Interviewer: The target is the copper-sensing transcriptional repressor CsoR from Eubacteriales: MNSDKQKALQTLKTCRGQVEAIIKMLEDERYCIDISNQIIAAQGLLKKANKLILTQHMHHCLKEAASNEVERDVKIEEVVGIVNKLIDK

The starting design is a 69-residue minibinder: MSKIEELMELEEEFIKVEEKLDKLEKKANKAAKKGKSSPEEIKKIVKAEKKDEKLLEKVLKKMLEVLSQ

Predicted complex (target, then binder):
Amino acid sequence: MNSDKQKALQTLKTCRGQVEAIIKMLEDERYCIDISNQIIAAQGLLKKANKLILTQHMHHCLKEAASNEVERDVKIEEVVGIVNKLIDK
Amino acid sequence: MSKIEELMELEEEFIKVEEKLDKLEKKANKAAKKGKSSPEEIKKIVKAEKKDEKLLEKVLKKMLEVLSQ
Repeated sequence: MNSDKQKALQTLKTCRGQVEAIIKMLEDERYCIDISNQIIAAQGLLKKANKLILTQHMHHCLKEAASNEVERDVKIEEVVGIVNKLIDK
Repeated sequence: MSKIEELMELEEEFIKVEEKLDKLEKKANKAAKKGKSSPEEIKKIVKAEKKDEKLLEKVLKKMLEVLSQ
């Protein structure tokens, strides 16, 4: 597993821990706005993990396009697709 | 300034914001494991996530400009 995939995996594990903390906050009847903010932060971790996965794929495609003229246009189109997906969310 | 130089400057700014966000997330995760999450620190993370997202969008748009030329 390369370092970008390892970082995405660790980010997902951190998100799992945040979800467990949110569950405990609900069980302890903590202030609802604090719980909501913690949920929003966990959503950010999911977005970060997805960004890491897609960015890694994008870097791979750009590297292949730079070293393989035959597939250059196909790999550039794939990068454009990834970029549009990241912008649209 | 060339489009490539502009892209490199945006990427440098993005990396700095990413590093700051990573530090905030690690601190918040340690606090959450102890049941001591700070609402103020969580609000900082939410704000930093929005800044990170906007900056990534600028980087990606500039990258498309470079690739199209």

What is the site like?

Designer: It is mostly helical. The target offers a polar area around Q18 and Q38, positive charges at K47, K48 and K51, and a hydrophobic surface that includes M58, L62, I76 and V83. All structures and outcomes here are computed, with no affinity measurements behind them.

Interviewer: The starting design has no reliable pose, so no contacts can be assigned. Is I45L+E53D, in its second helix, harmful or helpful to the complex?

Designer: Helpful, by prediction. Binder L45 rests on target A41, and D53 forms salt bridges with target K47 and K51. Charge pairing may help settle the pose, though neither substitution is isolated. This variant becomes the parent, the best design so far.

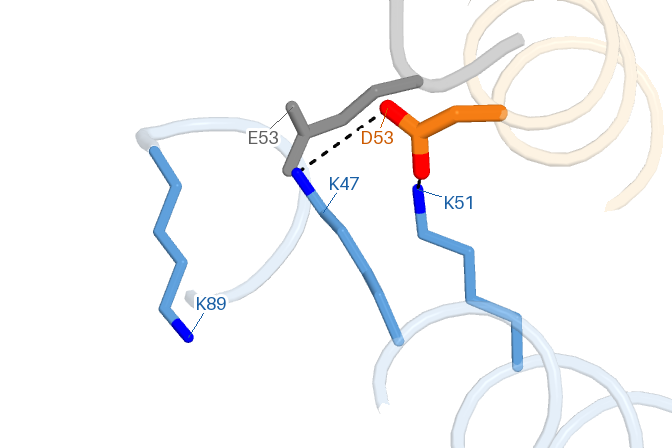
E53D with target K47, K51 and K89, showing the old side chain in gray, the new in orange and target residues in blue. Only one of the repeated predictions is pictured each time, with dashes for its possible hydrogen bonds; a bond that most other predictions lack is treated as absent in the text.

Interviewer: Further along that helix, binder M63 lies against target T55, M58 and H59. What does M63W do to complex formation?

Designer: It is predicted to favor it, so W63 is kept. The tryptophan meets target L62, while binder L60 gains target M58, although some polar contacts elsewhere are lost. A broad ring probably suits this hydrophobic patch.

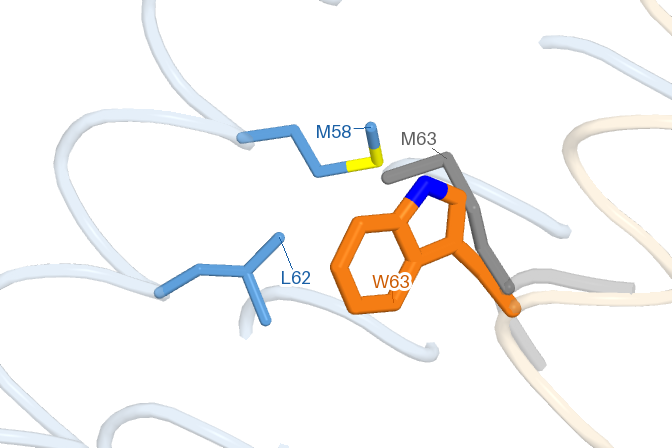
M63W with target M58 and L62, the old binder overlaid on the new pose.

Interviewer: Binder S37, in the loop, hydrogen-bonds to target Q38. In the second helix, I42 touches target N37 and Q38, and L67 touches target L62. Is S37V+I42V+L67M a poorer binder than the parent?

Designer: No, it is predicted to be better, and all three carry forward. The pose shifts. V37 lies against target Q38 with a backbone hydrogen bond, V42 meets target N37 and I40, and M67 spans target C61, L62, R72 and I76. Wider packing may explain the gain, but the credit cannot be divided.

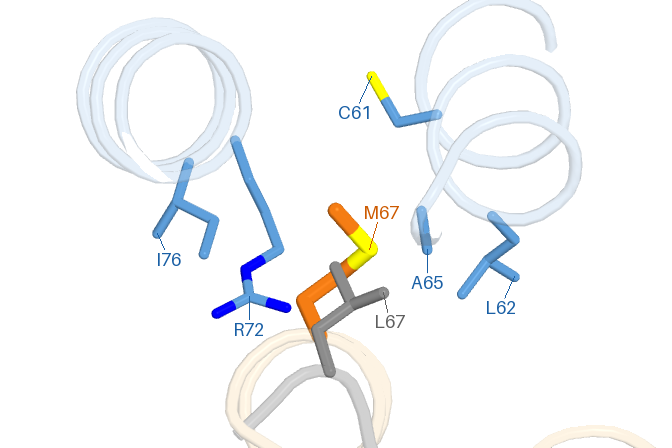
L67M with target C61, L62, R72 and I76, the old binder overlaid on the new pose.

Interviewer: Binder L60, in the second helix, sits against target V80 and V83. Would binding be better or worse after L60I?

Designer: Worse, in the model, so leucine stays. Isoleucine contacts target M58 instead, and binder L56 loses target V83. The two side chains are the same size, which suggests that shape matters here.

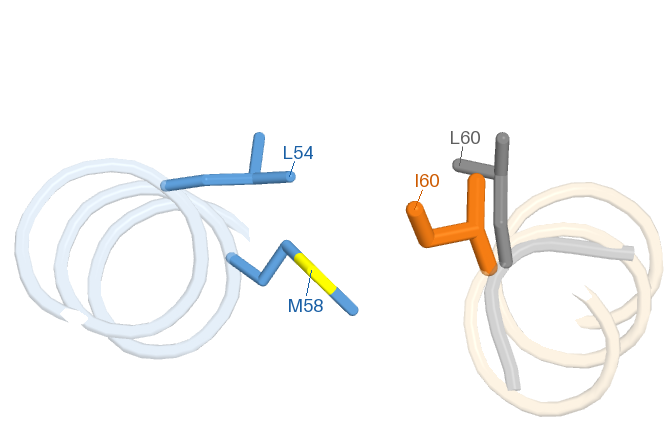
L60I with target L54 and M58, the old binder overlaid on the new pose.

Interviewer: S68, near the binder's C-terminus, makes no lasting target contact. Is S68R harmful or helpful?

Designer: Helpful, the prediction suggests, and it joins the parent. The arginine only grazes target I76. Binder V37 gains target A41, while M67 loses target R72. These contacts do not clearly explain the improvement.

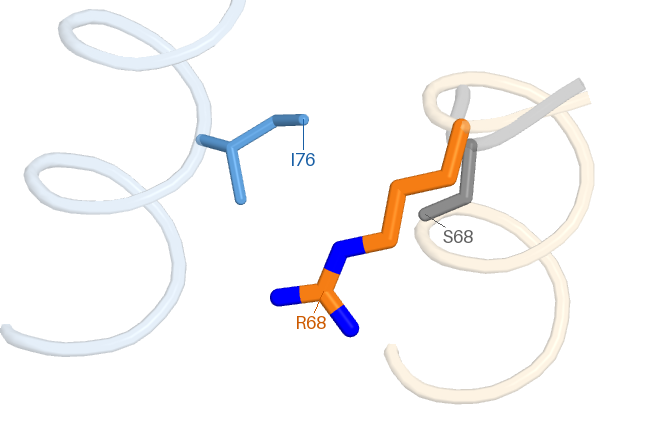
S68R with target I76.

Interviewer: Binder L56, midway along the second helix, contacts target K51 and V83. How does L56Q change affinity?

Designer: It lowers predicted affinity sharply and is dropped. Glutamine keeps target K51 but loses V83, and the salt bridge from binder E57 to target K89 goes too. A polar amide is probably a poor partner for valine's hydrocarbon surface.

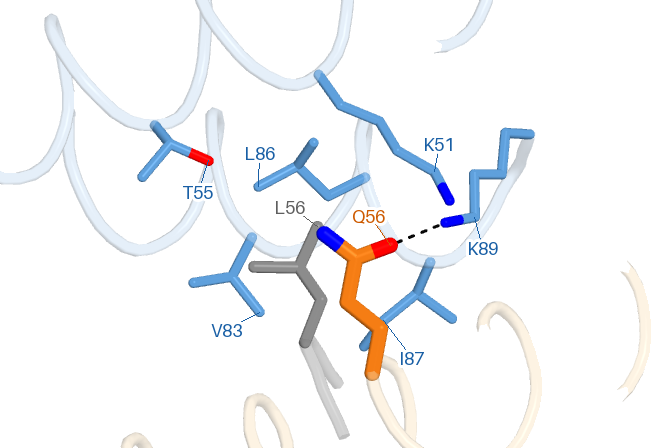
L56Q with target K51, T55, V83 and I87.

Interviewer: In the same helix, binder D53 pairs with target K47 and K51 and touches I87, while binder V59 just brushes target M58. Does D53Q+V59L harm or help the complex?

Designer: It is predicted to harm it badly, leaving no reliable pose, so the parent stands. Removing the negative charge between two lysines is a plausible cause, but V59L could contribute.

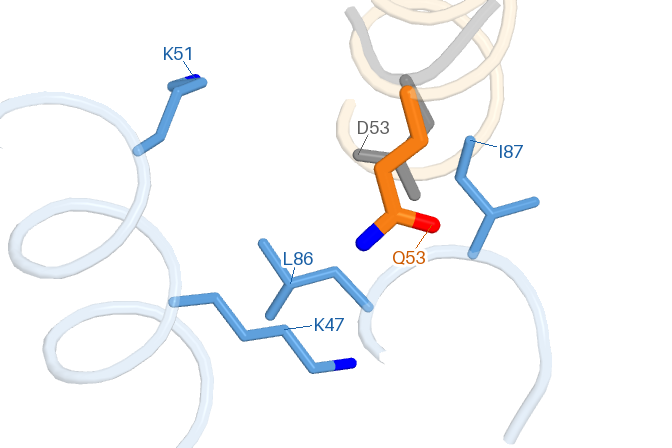
D53Q with target K47, K51, L86 and I87.

Interviewer: Back at binder L60, against target V80 and V83, what do you predict for L60V?

Designer: Complex formation is predicted to be about unaffected, and the parent keeps leucine. Valine touches target M58 and V83, though binder L56 loses V83. Valine and isoleucine both branch near the backbone, so branching alone cannot explain L60I; valine's own hold on V83 may be the difference.

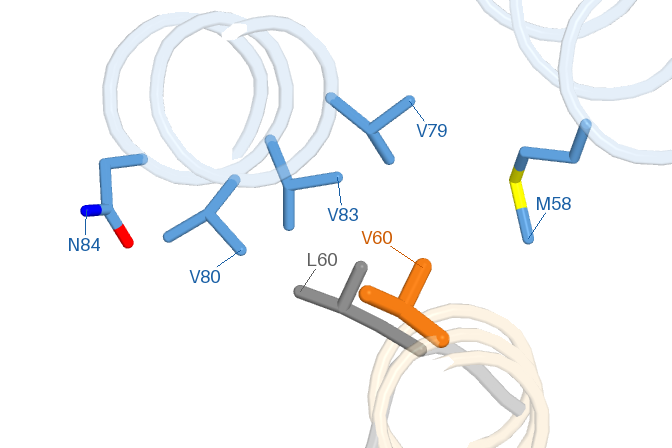
L60V with target M58, V79, V80 and V83.

Interviewer: Binder A32, in the first helix, touches target Q18, and loop residue V37 touches target Q38 and A41. Both make backbone hydrogen bonds to Q38. Is A32L+V37Y a poorer binder than the parent?

Designer: Yes, far poorer by prediction, and it is discarded. L32 reaches target Q18, A21 and Q38, and Y37 meets target N37 and Q38, but the backbone bonds from binder positions 32, 36 and 37 to Q38 disappear. Added bulk at either position may push the loop out of place.

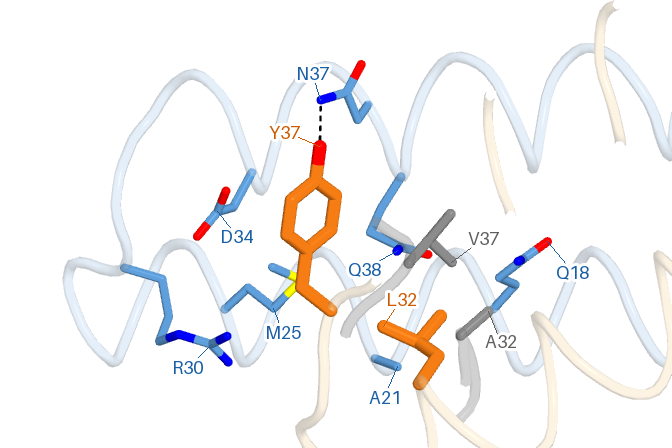
A32L+V37Y with target Q18, A21, N37 and Q38.

Interviewer: Binder V59 still only skims target M58. Would V59F bind better or worse?

Designer: Better, as modelled, making it the new parent. Phenylalanine settles against target M58, as does binder L60, and binder E11 adds packing against target H59. The ring probably spans a gap that valine leaves open. The earlier leucine here came paired with D53Q, so it says little about size.

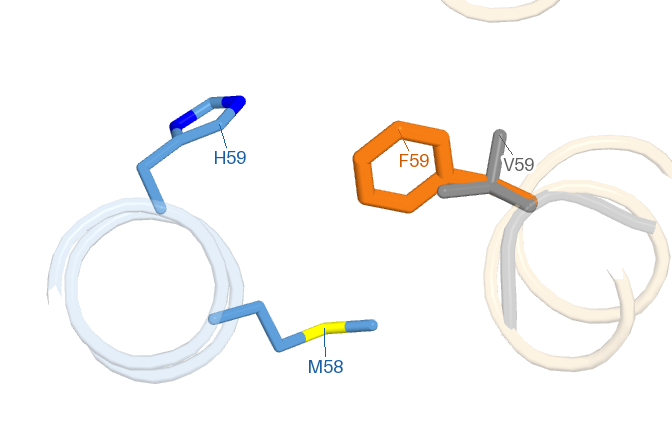
V59F with target M58 and H59.

Interviewer: That E11, in the binder's first helix, also hydrogen-bonds to target H59. Is E11N harmful or helpful?

Designer: Very harmful, according to the prediction, so glutamate remains. Asparagine hardly reaches H59, and a new contact from binder F59 to that histidine does not compensate. The shorter, neutral side chain seems unable to maintain the hydrogen bond.

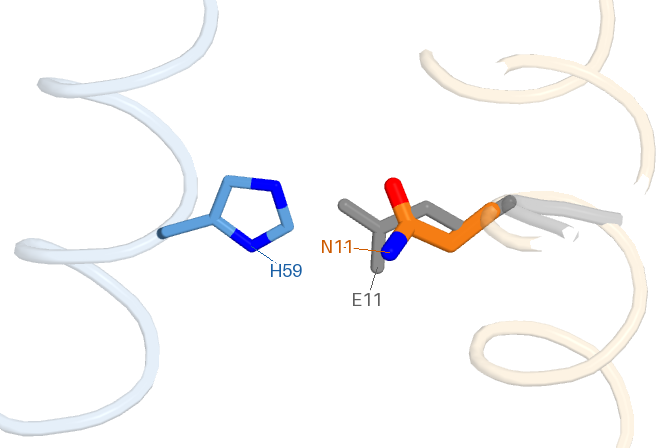
E11N with target H59.

Interviewer: Binder N29, also in the first helix, touches target T14 and L45 and hydrogen-bonds to Q18. What does N29D do to affinity?

Designer: Predicted affinity is about unchanged, and the parent stays. Aspartate keeps T14 and the bond to Q18, while binder E25 takes over the contact with target L45. Similar size and an oxygen that accepts hydrogen bonds probably make it an adequate replacement.

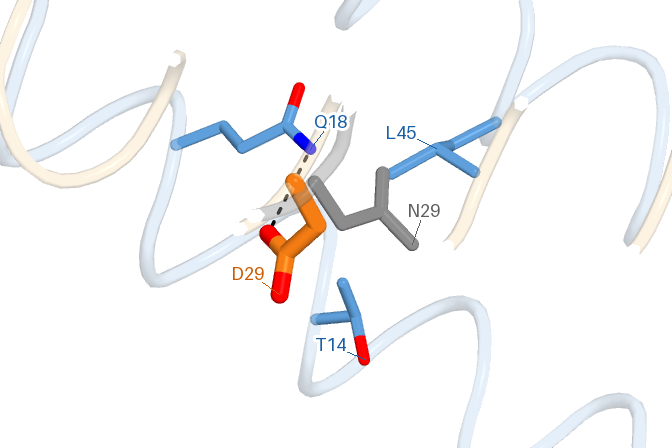
N29D with target T14, Q18 and L45.

Interviewer: Nearby, binder K27 has no persistent contact with the target. Is K27E harmful or helpful to the complex?

Designer: Neither; it is computed to be roughly neutral and is not adopted. Glutamate finds no partner either, although binder N29 loses target L45. The charge reversal is probably tolerated because it lies outside the interface.

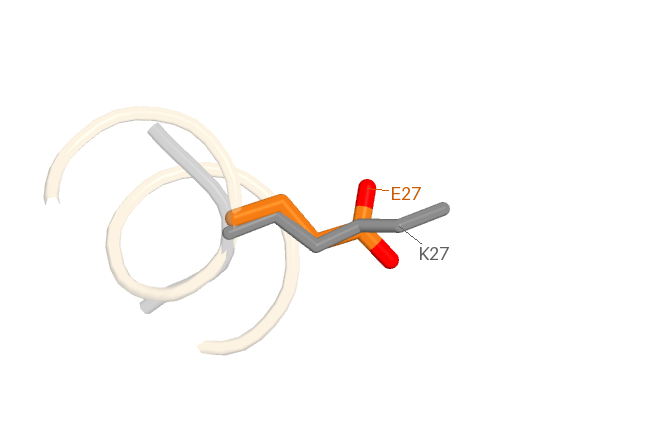
K27E, with no target residue close enough to draw.

Interviewer: Binder V46, in the second helix, lightly touches target I40. How would V46N affect complex formation?

Designer: It is predicted to disfavor it, so valine stays. Asparagine touches I40 just as lightly, and binder N29 loses target L45, as in the neutral K27E variant. The contacts explain little; asparagine may simply suit this local environment less well.

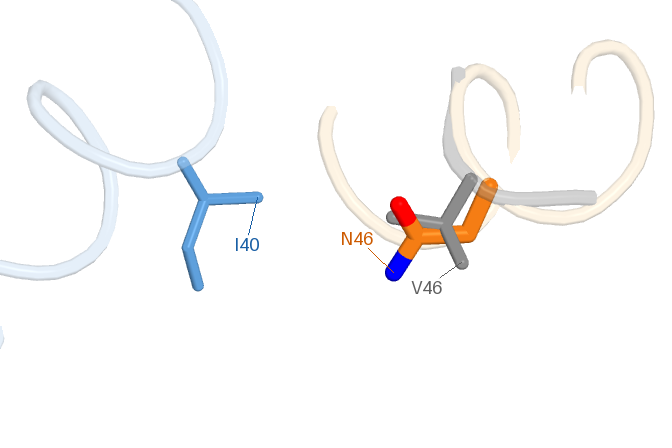
V46N with target I40.

Interviewer: Binder W63 now contacts target M58, C61, L62, I76 and V79, and hydrogen-bonds to the M58 backbone. Is the reversion W63M a poorer binder?

Designer: Yes, much poorer in the prediction, so tryptophan is retained. Methionine keeps only target M58 and L62. Binder L7 also loses target L62, and E11 loses target H59. Methionine has neither the indole's breadth nor its NH donor, which likely accounts for the drop.

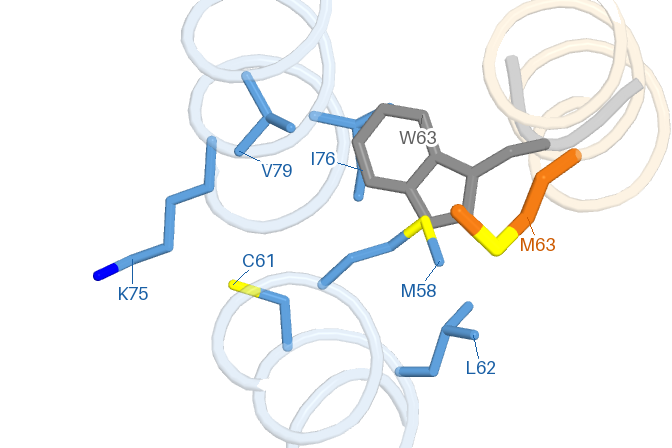
W63M with target M58, C61, L62, I76 and V79.

Interviewer: One helical turn along, binder M67 touches target C61, L62 and I76. Is binding better or worse after M67F?

Designer: Far worse, as computed, and methionine stays. Phenylalanine contacts target C61 and A65, while binder W63 and V66 both lose target L62. A rigid ring may disturb neighboring packing where a flexible chain fits.

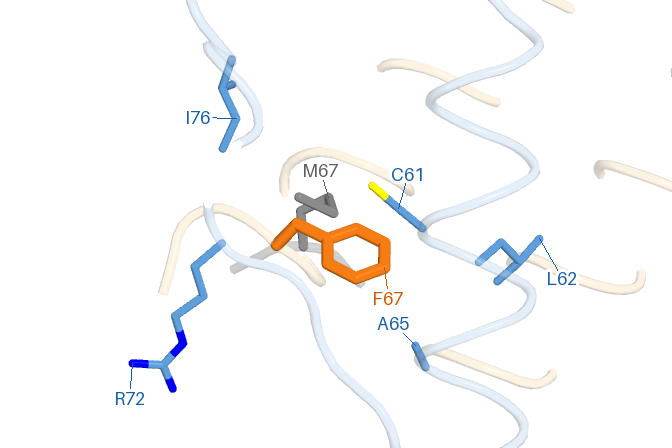
M67F with target C61, L62, A65 and I76.

Interviewer: Binder A28, in the first helix, has no regular target partner, while L60 now touches target M58, V80 and V83. Is A28I+L60V harmful or helpful?

Designer: Harmful, the model suggests, so neither is kept. I28 grazes target A41, V60 keeps target M58 and V83, and binder L56 loses V83. The neutral result for L60V casts suspicion on A28I, but that parent lacked F59, so the cause is uncertain.

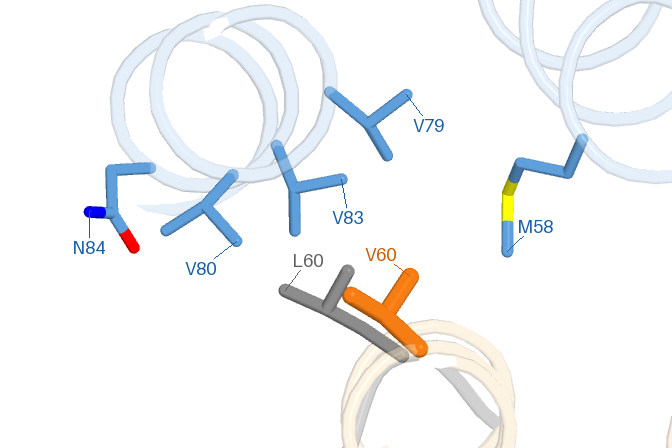
L60V with target M58, V79, V80 and V83.

Interviewer: Which design comes out best overall?

Designer: The one carrying S37V+I42V+I45L+E53D+V59F+M63W+L67M+S68R. It has a confidently modelled interface and is predicted to bind far better than the start. Its sequence is: MSKIEELMELEEEFIKVEEKLDKLEKKANKAAKKGKVSPEEVKKLVKAEKKDDKLLEKFLKKWLEVMRQ

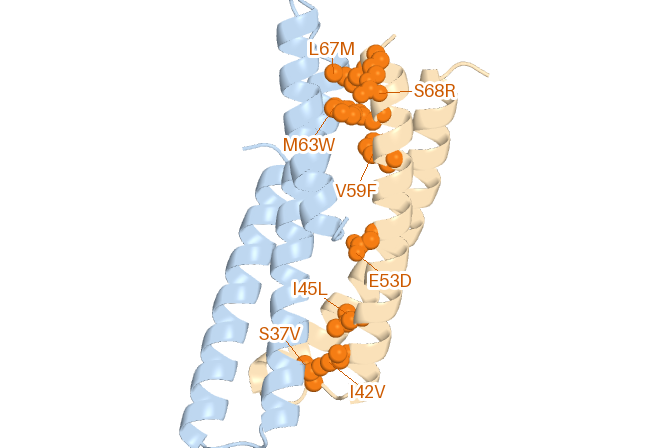
The final complex, with the target pale blue, the binder pale orange and side chains that differ from the start as orange spheres.

Interviewer: What does this target want from a binder?

Designer: The predictions favor well-fitted hydrophobic side chains over target M58, L62, I76 and V83. On the binder, that means tryptophan at 63, phenylalanine at 59, flexible methionine at 67, and leucine at 56 and 60, with valine tolerated at 60 in one background.

They also favor glutamate at binder position 11, long enough to reach target H59, and probably aspartate at 53, facing target K47 and K51. Compact residues at binder positions 32 and 37 appear to preserve the backbone bonds to target Q38. Arginine at 68 is favored for unclear reasons, while 27 and 29 tolerate acidic replacements.

The changes they discourage in the binder are polar amides at 46 or 56, a shorter neutral residue at 11, isoleucine at 60, losing the indole at 63 and phenylalanine at 67. On the less certain evidence of paired substitutions, they also argue against removing the charge at 53 and adding bulk at 28, 32 or 37.